# Reading a nanobody interface, swap by swap

Our starting design was a nanobody modelled against a viral protein containing a resolvase/invertase-type recombinase catalytic domain.

Target: MATKSPTTRSLELLRSRGYTVAVVERSSSFNGVFRRHDLWNIGDLLAIRRDEIMLVQVTSAPNVSSRIKKIKESEYIGAIRESGMLVFVHGWGKKVNGRYECREVDLS

Starting nanobody: QVQLVESGGGLVQAGGSLRLSCAASGSTISDDVVGWYRQAPGKQRELVAAIVSNGATIYADSVKGRFTLSRDNAKNTVYLQMNSLKPEDTAVYYCNVITKRSYWGQGTQVTVSS

Predicted starting complex, target first:
């Protein structure tokens, strides 16, 4: 079977916790014209549950530190927090036993 | 600087419909996240629905199948169509847009009588 993407793994994880989740990041290019469709260049998923609103950046485990830095330096992080959103990074990695695990970092 | 004006609230009987509008001025919001929130007296504000830049929508479980979010980019406006309204939907409804700053409208009252 094809290997699940980190984004799919986070989507399944969050849904298993009772979140309603939408994929909000998309990148596209078209013959020399680039359009940025990612949400503030910070998040891949938007998740809600009751009164929680969560923006999640999904990456591989080796890239977690660089993504944390990117989020902390974003011009949008202040506005995201002011709107009451939580901000998380999910870092997916494969353990020696072949199972995947998620490192979750709260940047709210 | 973005200014948001909500409209379309009012008094409606249970089972009825309303359409809320969030009209933006001062900047185009077509590439932004637009959220509708509601707050009833004595309750926490909750996200009802949001539309993101790629056109994806997300709805709270309590309103799925009854509420529909849409965007009219030519009018720089987002709509919340509310069908099959229940007394539990009674609240002030707020529009929120996130750019480099968080912007909120003044709110519009929705009252659903039984």
């Amino acid at each position: 079977m094809a290997t699940k993407s980190p984004t799919t793994r986070s989507l399944e994880l969050l849904r298993s916790r009772g979140y309603t989740v939408a994929v909000v990041e998309r990148s596209s290019s078209f013959n020399g014209v680039f359009r940025r469709h990612d949400l503030w260049n910070i998040g891949d998923l938007l998740a809600i549950r009751r009164d929680e609103i969560m923006l999640v950046q999904v990456t591989s485990a080796p890239n977690v530190s660089s993504r944390i830095k990117k989020i902390k330096e974003s011009e949008y992080i202040g506005a995201i927090r002011e709107s009451g959103m939580l901000v998380f990074v999910h870092g997916w990695g494969k353990k020696v036993n072949g199972r995947y695990e998620c490192r979750e970092v709260d940047l709210s | 600087q973005v200014q948001l004006v909500e409209s379309g609230g009012g008094l409606v009987q249970a089972g009825g419909s309303l359409r809320l509008s969030c009209a933006a001025s001062g900047s185009t919001i077509s590439d932004d996240v637009v959220g509708w929130y509601r707050q009833a007296p004595g309750k926490q504000r909750e996200l009802v629905a949001a539309i993101v830049s790629n056109g994806a929508t997300i709805y709270a479980d309590s309103v799925k199948g009854r509420f529909t979010l849409s965007r009219d980019n030519a009018k720089n406006t987002v709509y919340l169509q509310m069908n099959s309204l229940k007394p539990e939907d009674t609240a002030v409804y707020y529009c929120n847009v996130i750019t480099k700053r968080s912007y909120w409208g003044q709110g519009t009252q929705v009252t659903v009588s039984s």

Numbering runs sequentially along each chain, with no antibody scheme. Every structure and binding outcome here came from computation, not measurement.

The binder's CDR2 and nearby framework lay across the target's strands, with binder I58 in the middle. CDR1 met the target's loop at L39 and W40, and CDR3 reached from there to the helical stretch around target Y76 to S83. This design was our first baseline, the running best against which each variant was compared.

## 1. K100D

We began in CDR3, where binder K100 rested against target E75 and Y76 and formed a salt bridge with E75. Swapping it for aspartate was predicted to diminish binding. No reliable pose emerged, perhaps because one acid now faced another.

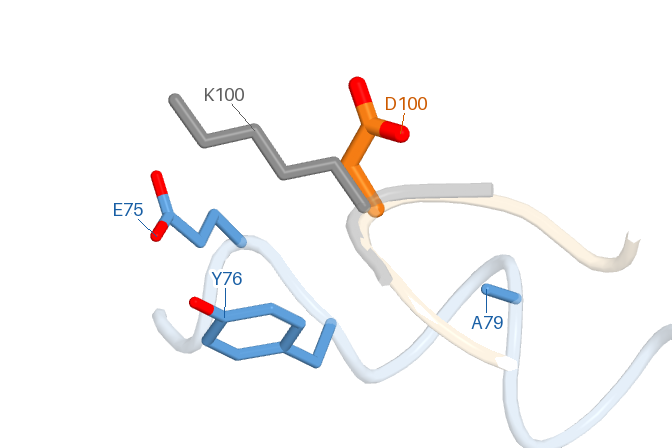
K100D near target E75, Y76 and A79, with the old side chain gray, the new one orange and target residues blue. Each close-up shows one of several predicted models, with close polar atoms joined by dashes; some don't hold up in repeat predictions, and the text doesn't count them.

## 2. N54A, I58K, K100Q

Binder N54 had hydrogen-bonded to the backbone of target V23, I58 had covered target T20, V21, A22, L46 and I48, and K100 had paired with target E75. Predicted affinity fell, and the pose became uncertain. A charge on that largely hydrophobic strand surface was one suspect, but no swap was isolated.

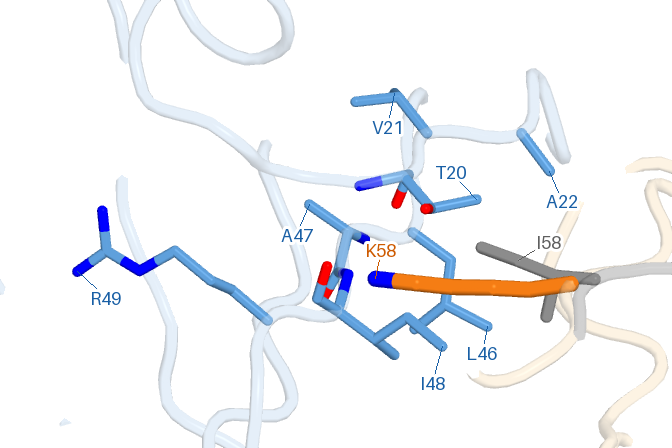
I58K, overlaid on the earlier pose, near target T20, V21, A22, L46 and I48.

## 3. V52D

In CDR2, binder V52 leaned on target V24. Aspartate here was predicted to diminish binding. The complex could not be placed with confidence; plausibly, a carboxylate gave up water and found only a nonpolar partner.

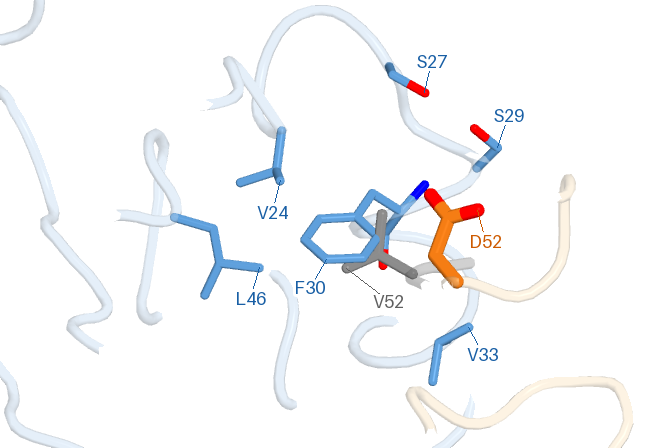
V52D near target V24, F30 and L46.

## 4. K100H

Next, histidine replaced the binder lysine lying against target E75 and Y76. Predicted affinity fell. Without a trustworthy pose, we could only guess that the ring fitted poorly there.

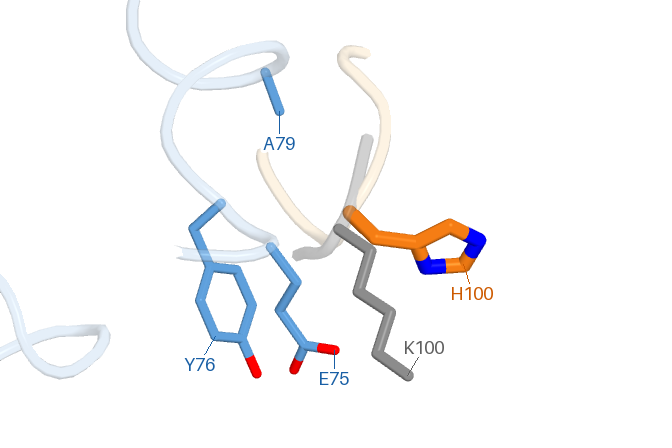
K100H near target E75, Y76 and A79.

## 5. T99S

Binder T99, in CDR3, only grazed target W40, Y76 and A79. With serine, predicted affinity held steady, and we kept the baseline. Serine still brushed Y76 and A79, so the missing methyl apparently mattered little.

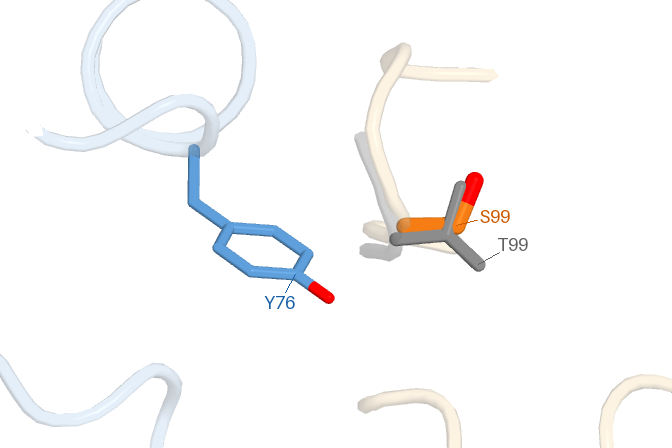
T99S beside target Y76.

## 6. N54I, N96L, I98Q

Binder N54 had bonded to target V23's backbone, N96 had skimmed target S83, and I98 had nestled among target W40, A79, S83 and M85. Together, these swaps were predicted to diminish binding, leaving no dependable pose. Polar glutamine may have suited that mostly greasy site poorly, though any of the three could have been responsible.

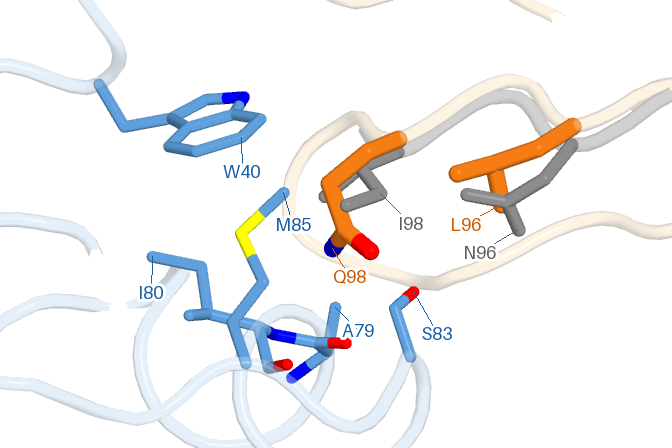
I98Q and N96L, overlaid on the earlier pose, near target W40, A79, S83 and M85.

## 7. S102T

Binder S102, in CDR3, hydrogen-bonded to target S83. On swapping in threonine, predicted affinity fell. The pose was unresolved, and since threonine retains a hydroxyl, the contacts offered no explanation.

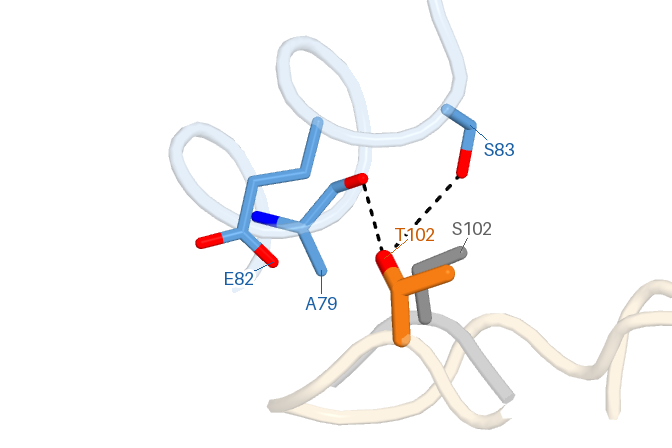
S102T near target A79, E82 and S83.

## 8. V33F

Now to CDR1, where binder V33 sat against target L39 and W40. Phenylalanine was predicted to boost binding greatly, and this variant became the baseline.

The ring kept W40 and traded L39 for target M85, while binder framework residue Q44 gained contact with target D51. Tryptophan and methionine both make good neighbours for an aromatic ring, which probably filled this hydrophobic space better than valine had.

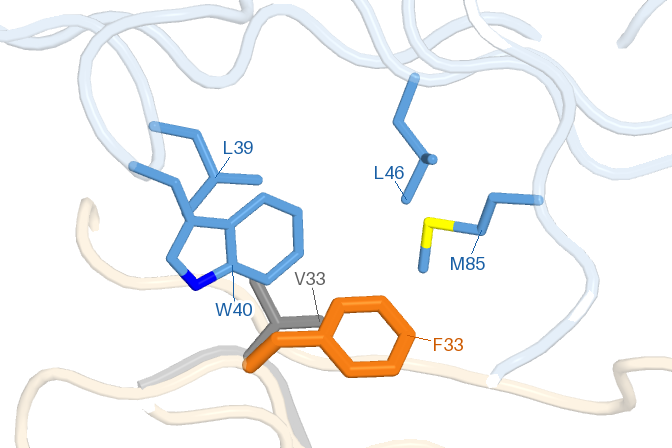
V33F near target L39, W40, L46 and M85.

## 9. F33E, N96L, I98M

In this baseline, binder F33 and I98 both touched target W40 and M85, with I98 also reaching A79 and S83. Binder N96 hydrogen-bonded to target S83. With all three swapped, predicted affinity fell steeply, and no credible pose remained. An acid replacing the ring was a likely contributor, although its share could not be separated.

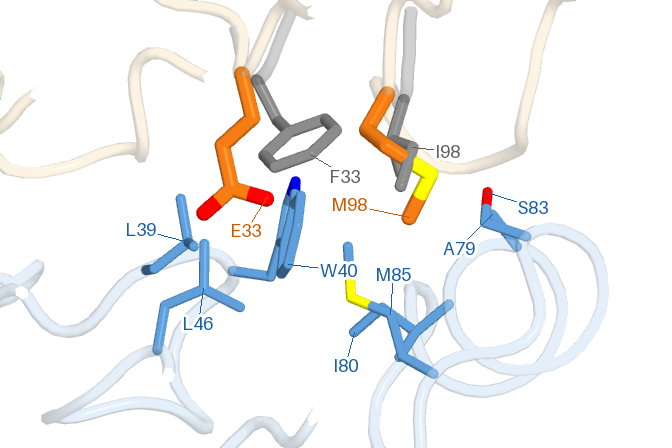
F33E and I98M, overlaid on the earlier pose, near target W40, A79, S83 and M85.

## 10. S102K

Binder S102 now touched target A79 as well as bonding to S83. Lysine was predicted to diminish binding sharply. It lay against S83 and hydrogen-bonded to its backbone, but lost A79. A long, charged chain seemed ill suited to this spot on the helix, although the contacts hardly explained so large a drop.

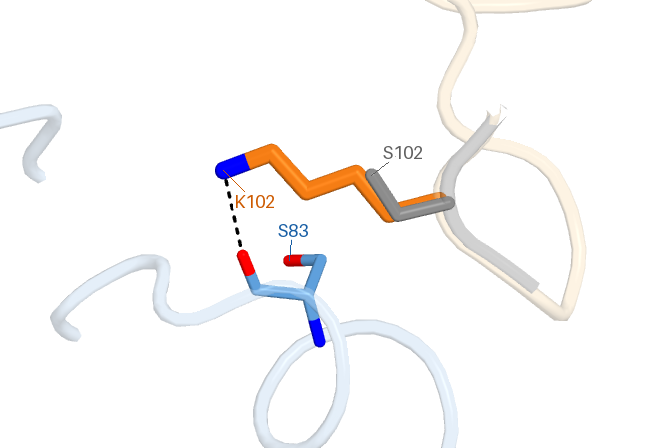
S102K beside target S83, with the old binder overlaid on the new pose.

## 11. K100R

Here arginine took over from the binder lysine paired with target E75 and resting on Y76. Predicted affinity was essentially unchanged, so lysine stayed. Arginine, also long and positive, reproduced both the packing and the salt bridge.

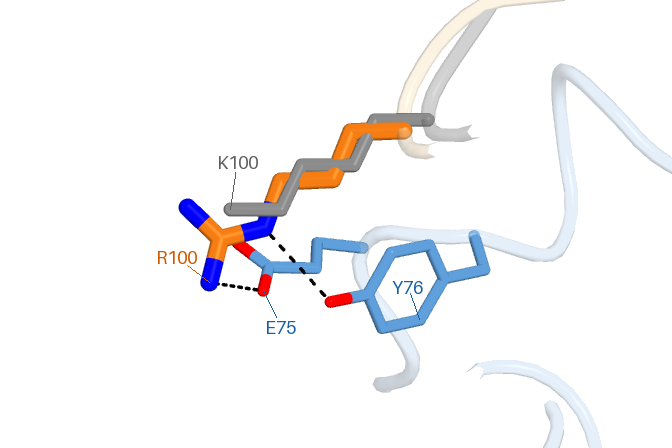
K100R beside target E75 and Y76.

## 12. T99I

Binder T99 still made only glancing contact with target W40, Y76 and A79. With isoleucine, predicted affinity fell a long way. The new residue just brushed W40 and Y76, and neighbouring binder I98 lost its contact with target S83. Since serine had been tolerated, extra bulk or the missing hydroxyl may have disturbed the loop.

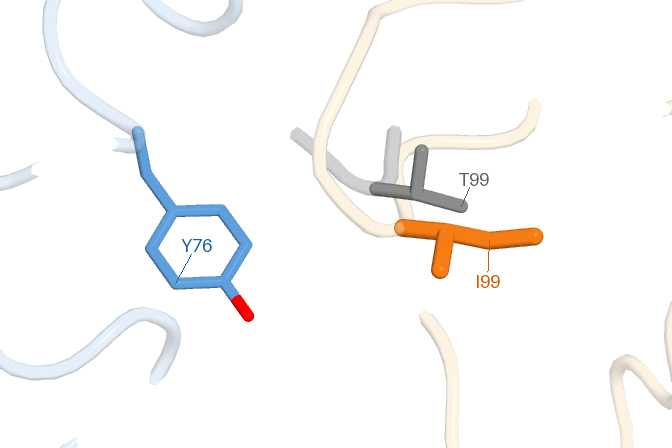
T99I beside target Y76.

## 13. T57W

Binder T57, in CDR2, lightly touched target A22. Tryptophan left predicted affinity about level and was not kept. It made no lasting target contact, suggesting that this position pointed away from the interface.

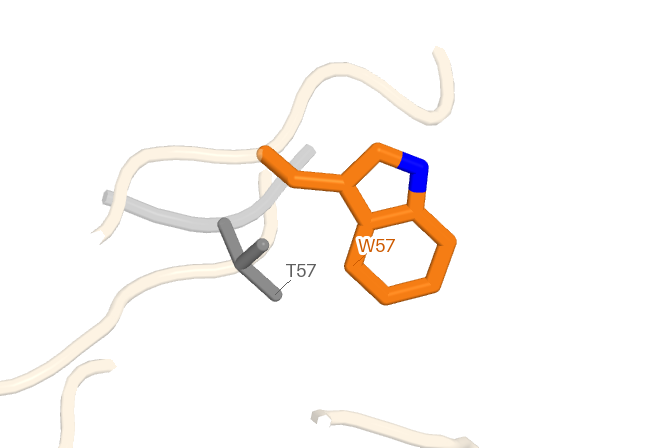
T57W, with no target residue close enough to draw.

## 14. S102V

We returned to binder S102, with its contact to target A79 and hydrogen bond to S83. Valine was predicted to boost binding, giving us a new baseline.

It settled against target A79, E82 and S83. Elsewhere, binder N54 gained a hydrogen bond to target V24's backbone, and binder I98's backbone gained one to target W40. Compact nonpolar packing apparently outweighed the lost hydroxyl. Similarly shaped threonine had fared worse, but it was polar and was tried on a different baseline.

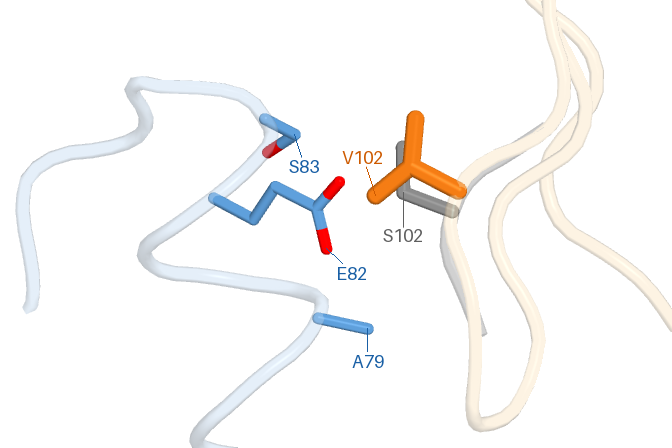
S102V near target A79, E82 and S83.

## 15. S53D, N54S, A56V

In CDR2, binder S53 had no stable partner, and A56 skimmed target V23 and R26. Binder N54 bonded to target V24's backbone, lay against target R26 and bonded to it through its own backbone. Predicted affinity rose, and all three swaps entered the baseline.

Binder D53 grazed target L39, V56 brushed target A22 and V23, and S54 stayed against R26 without the hydrogen bonds. These contacts did not explain the gain, and no single swap could be credited.

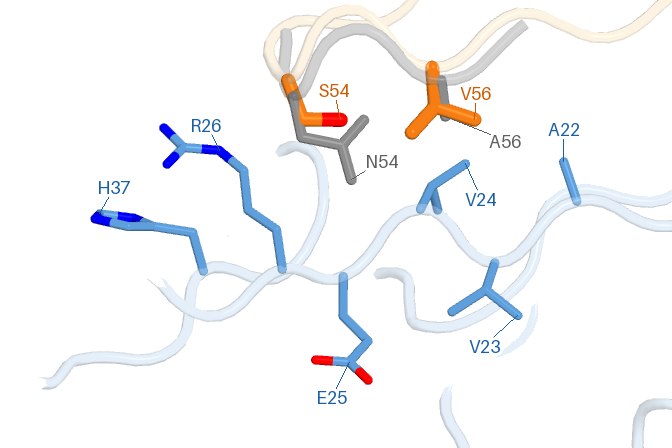
N54S and A56V near target A22, V23, V24 and R26.

## 16. V56A, K100P, V102S

This variant combined two reversions with a proline. Binder V56 had brushed target A22 and V23, K100 had paired with target E75, and V102 had covered target A79, E82 and S83. The combination was predicted to diminish binding.

Binder A56 grazed only V23, P100 touched E75 and Y76 without a salt bridge, and S102 kept A79 and bonded to S83. New hydrogen bonds joined binder D53 to target H37 and binder N96 to S83, which binder W104 also touched. Yet binder I98 lost A79 and its backbone bond to target W40. Undoing the helpful valine at 102 probably contributed, and proline may have strained the loop.

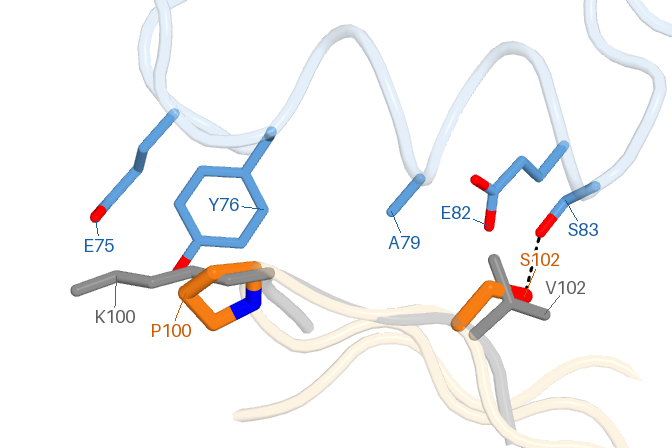
K100P and V102S near target E75, Y76, A79, E82 and S83.

## 17. K100V

Valine next replaced binder K100, still on target Y76 and salt-bridged to E75. Predicted affinity hardly moved, and the baseline stood. Valine touched both residues without any charge, so the salt bridge seemed dispensable here. The earlier losses at this position had come on designs with other differences, making direct comparison uncertain.

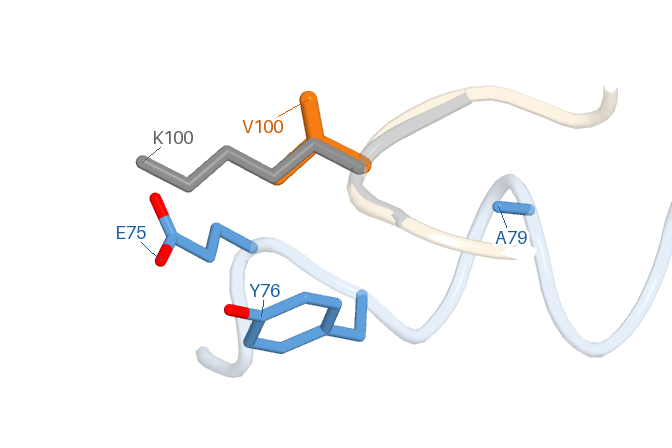
K100V near target E75, Y76 and A79.

## 18. S54T

Binder S54 rested against target R26. Threonine made no appreciable difference to predicted affinity and was not adopted. It kept the same contact, its extra methyl apparently adding little.

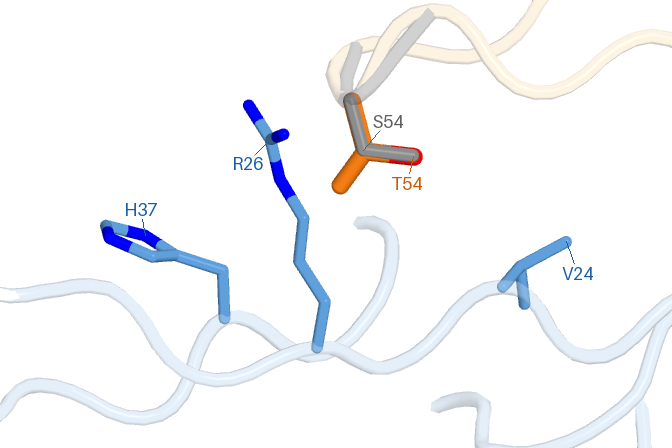
S54T near target V24, R26 and H37.

## What this target wanted

The best design was variant 15, carrying V33F, S53D, N54S, A56V and S102V. It had a confidently modelled interface and far higher predicted affinity than the start.

Final nanobody: QVQLVESGGGLVQAGGSLRLSCAASGSTISDDFVGWYRQAPGKQRELVAAIVDSGVTIYADSVKGRFTLSRDNAKNTVYLQMNSLKPEDTAVYYCNVITKRVYWGQGTQVTVSS

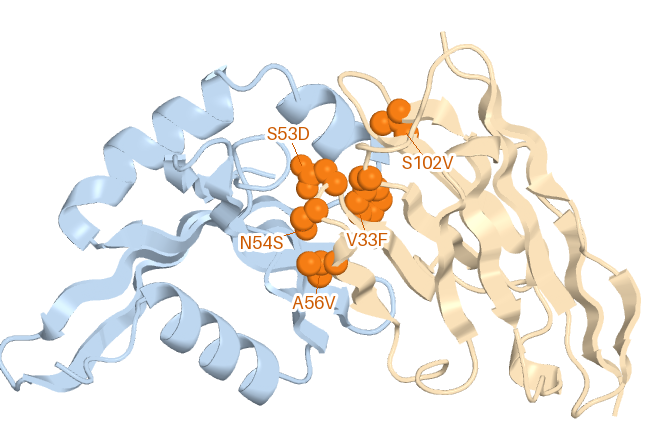
The final complex, with target pale blue, binder pale orange and side chains differing from the start as orange spheres.

Above all, the predictions favored well-fitted nonpolar packing: an aromatic at binder 33 against target W40 and M85, and a compact valine at binder 102 against target A79, E82 and S83. Binder I98 spanned these sites, while V52 and I58 covered the region around the target's strands, though 58 and 98 were never changed alone. In the binder's framework, Y37 and L47 met target I53, Q44 met target D51, and D61 bonded to target T20.

The predictions also favored a small hydroxyl-bearing residue at binder 99. They accepted serine or threonine at 54, and lysine, arginine or valine at 100. The binder swaps they argued against were aspartate at 52, aspartate or histidine at 100, isoleucine at 99, and lysine or threonine at 102.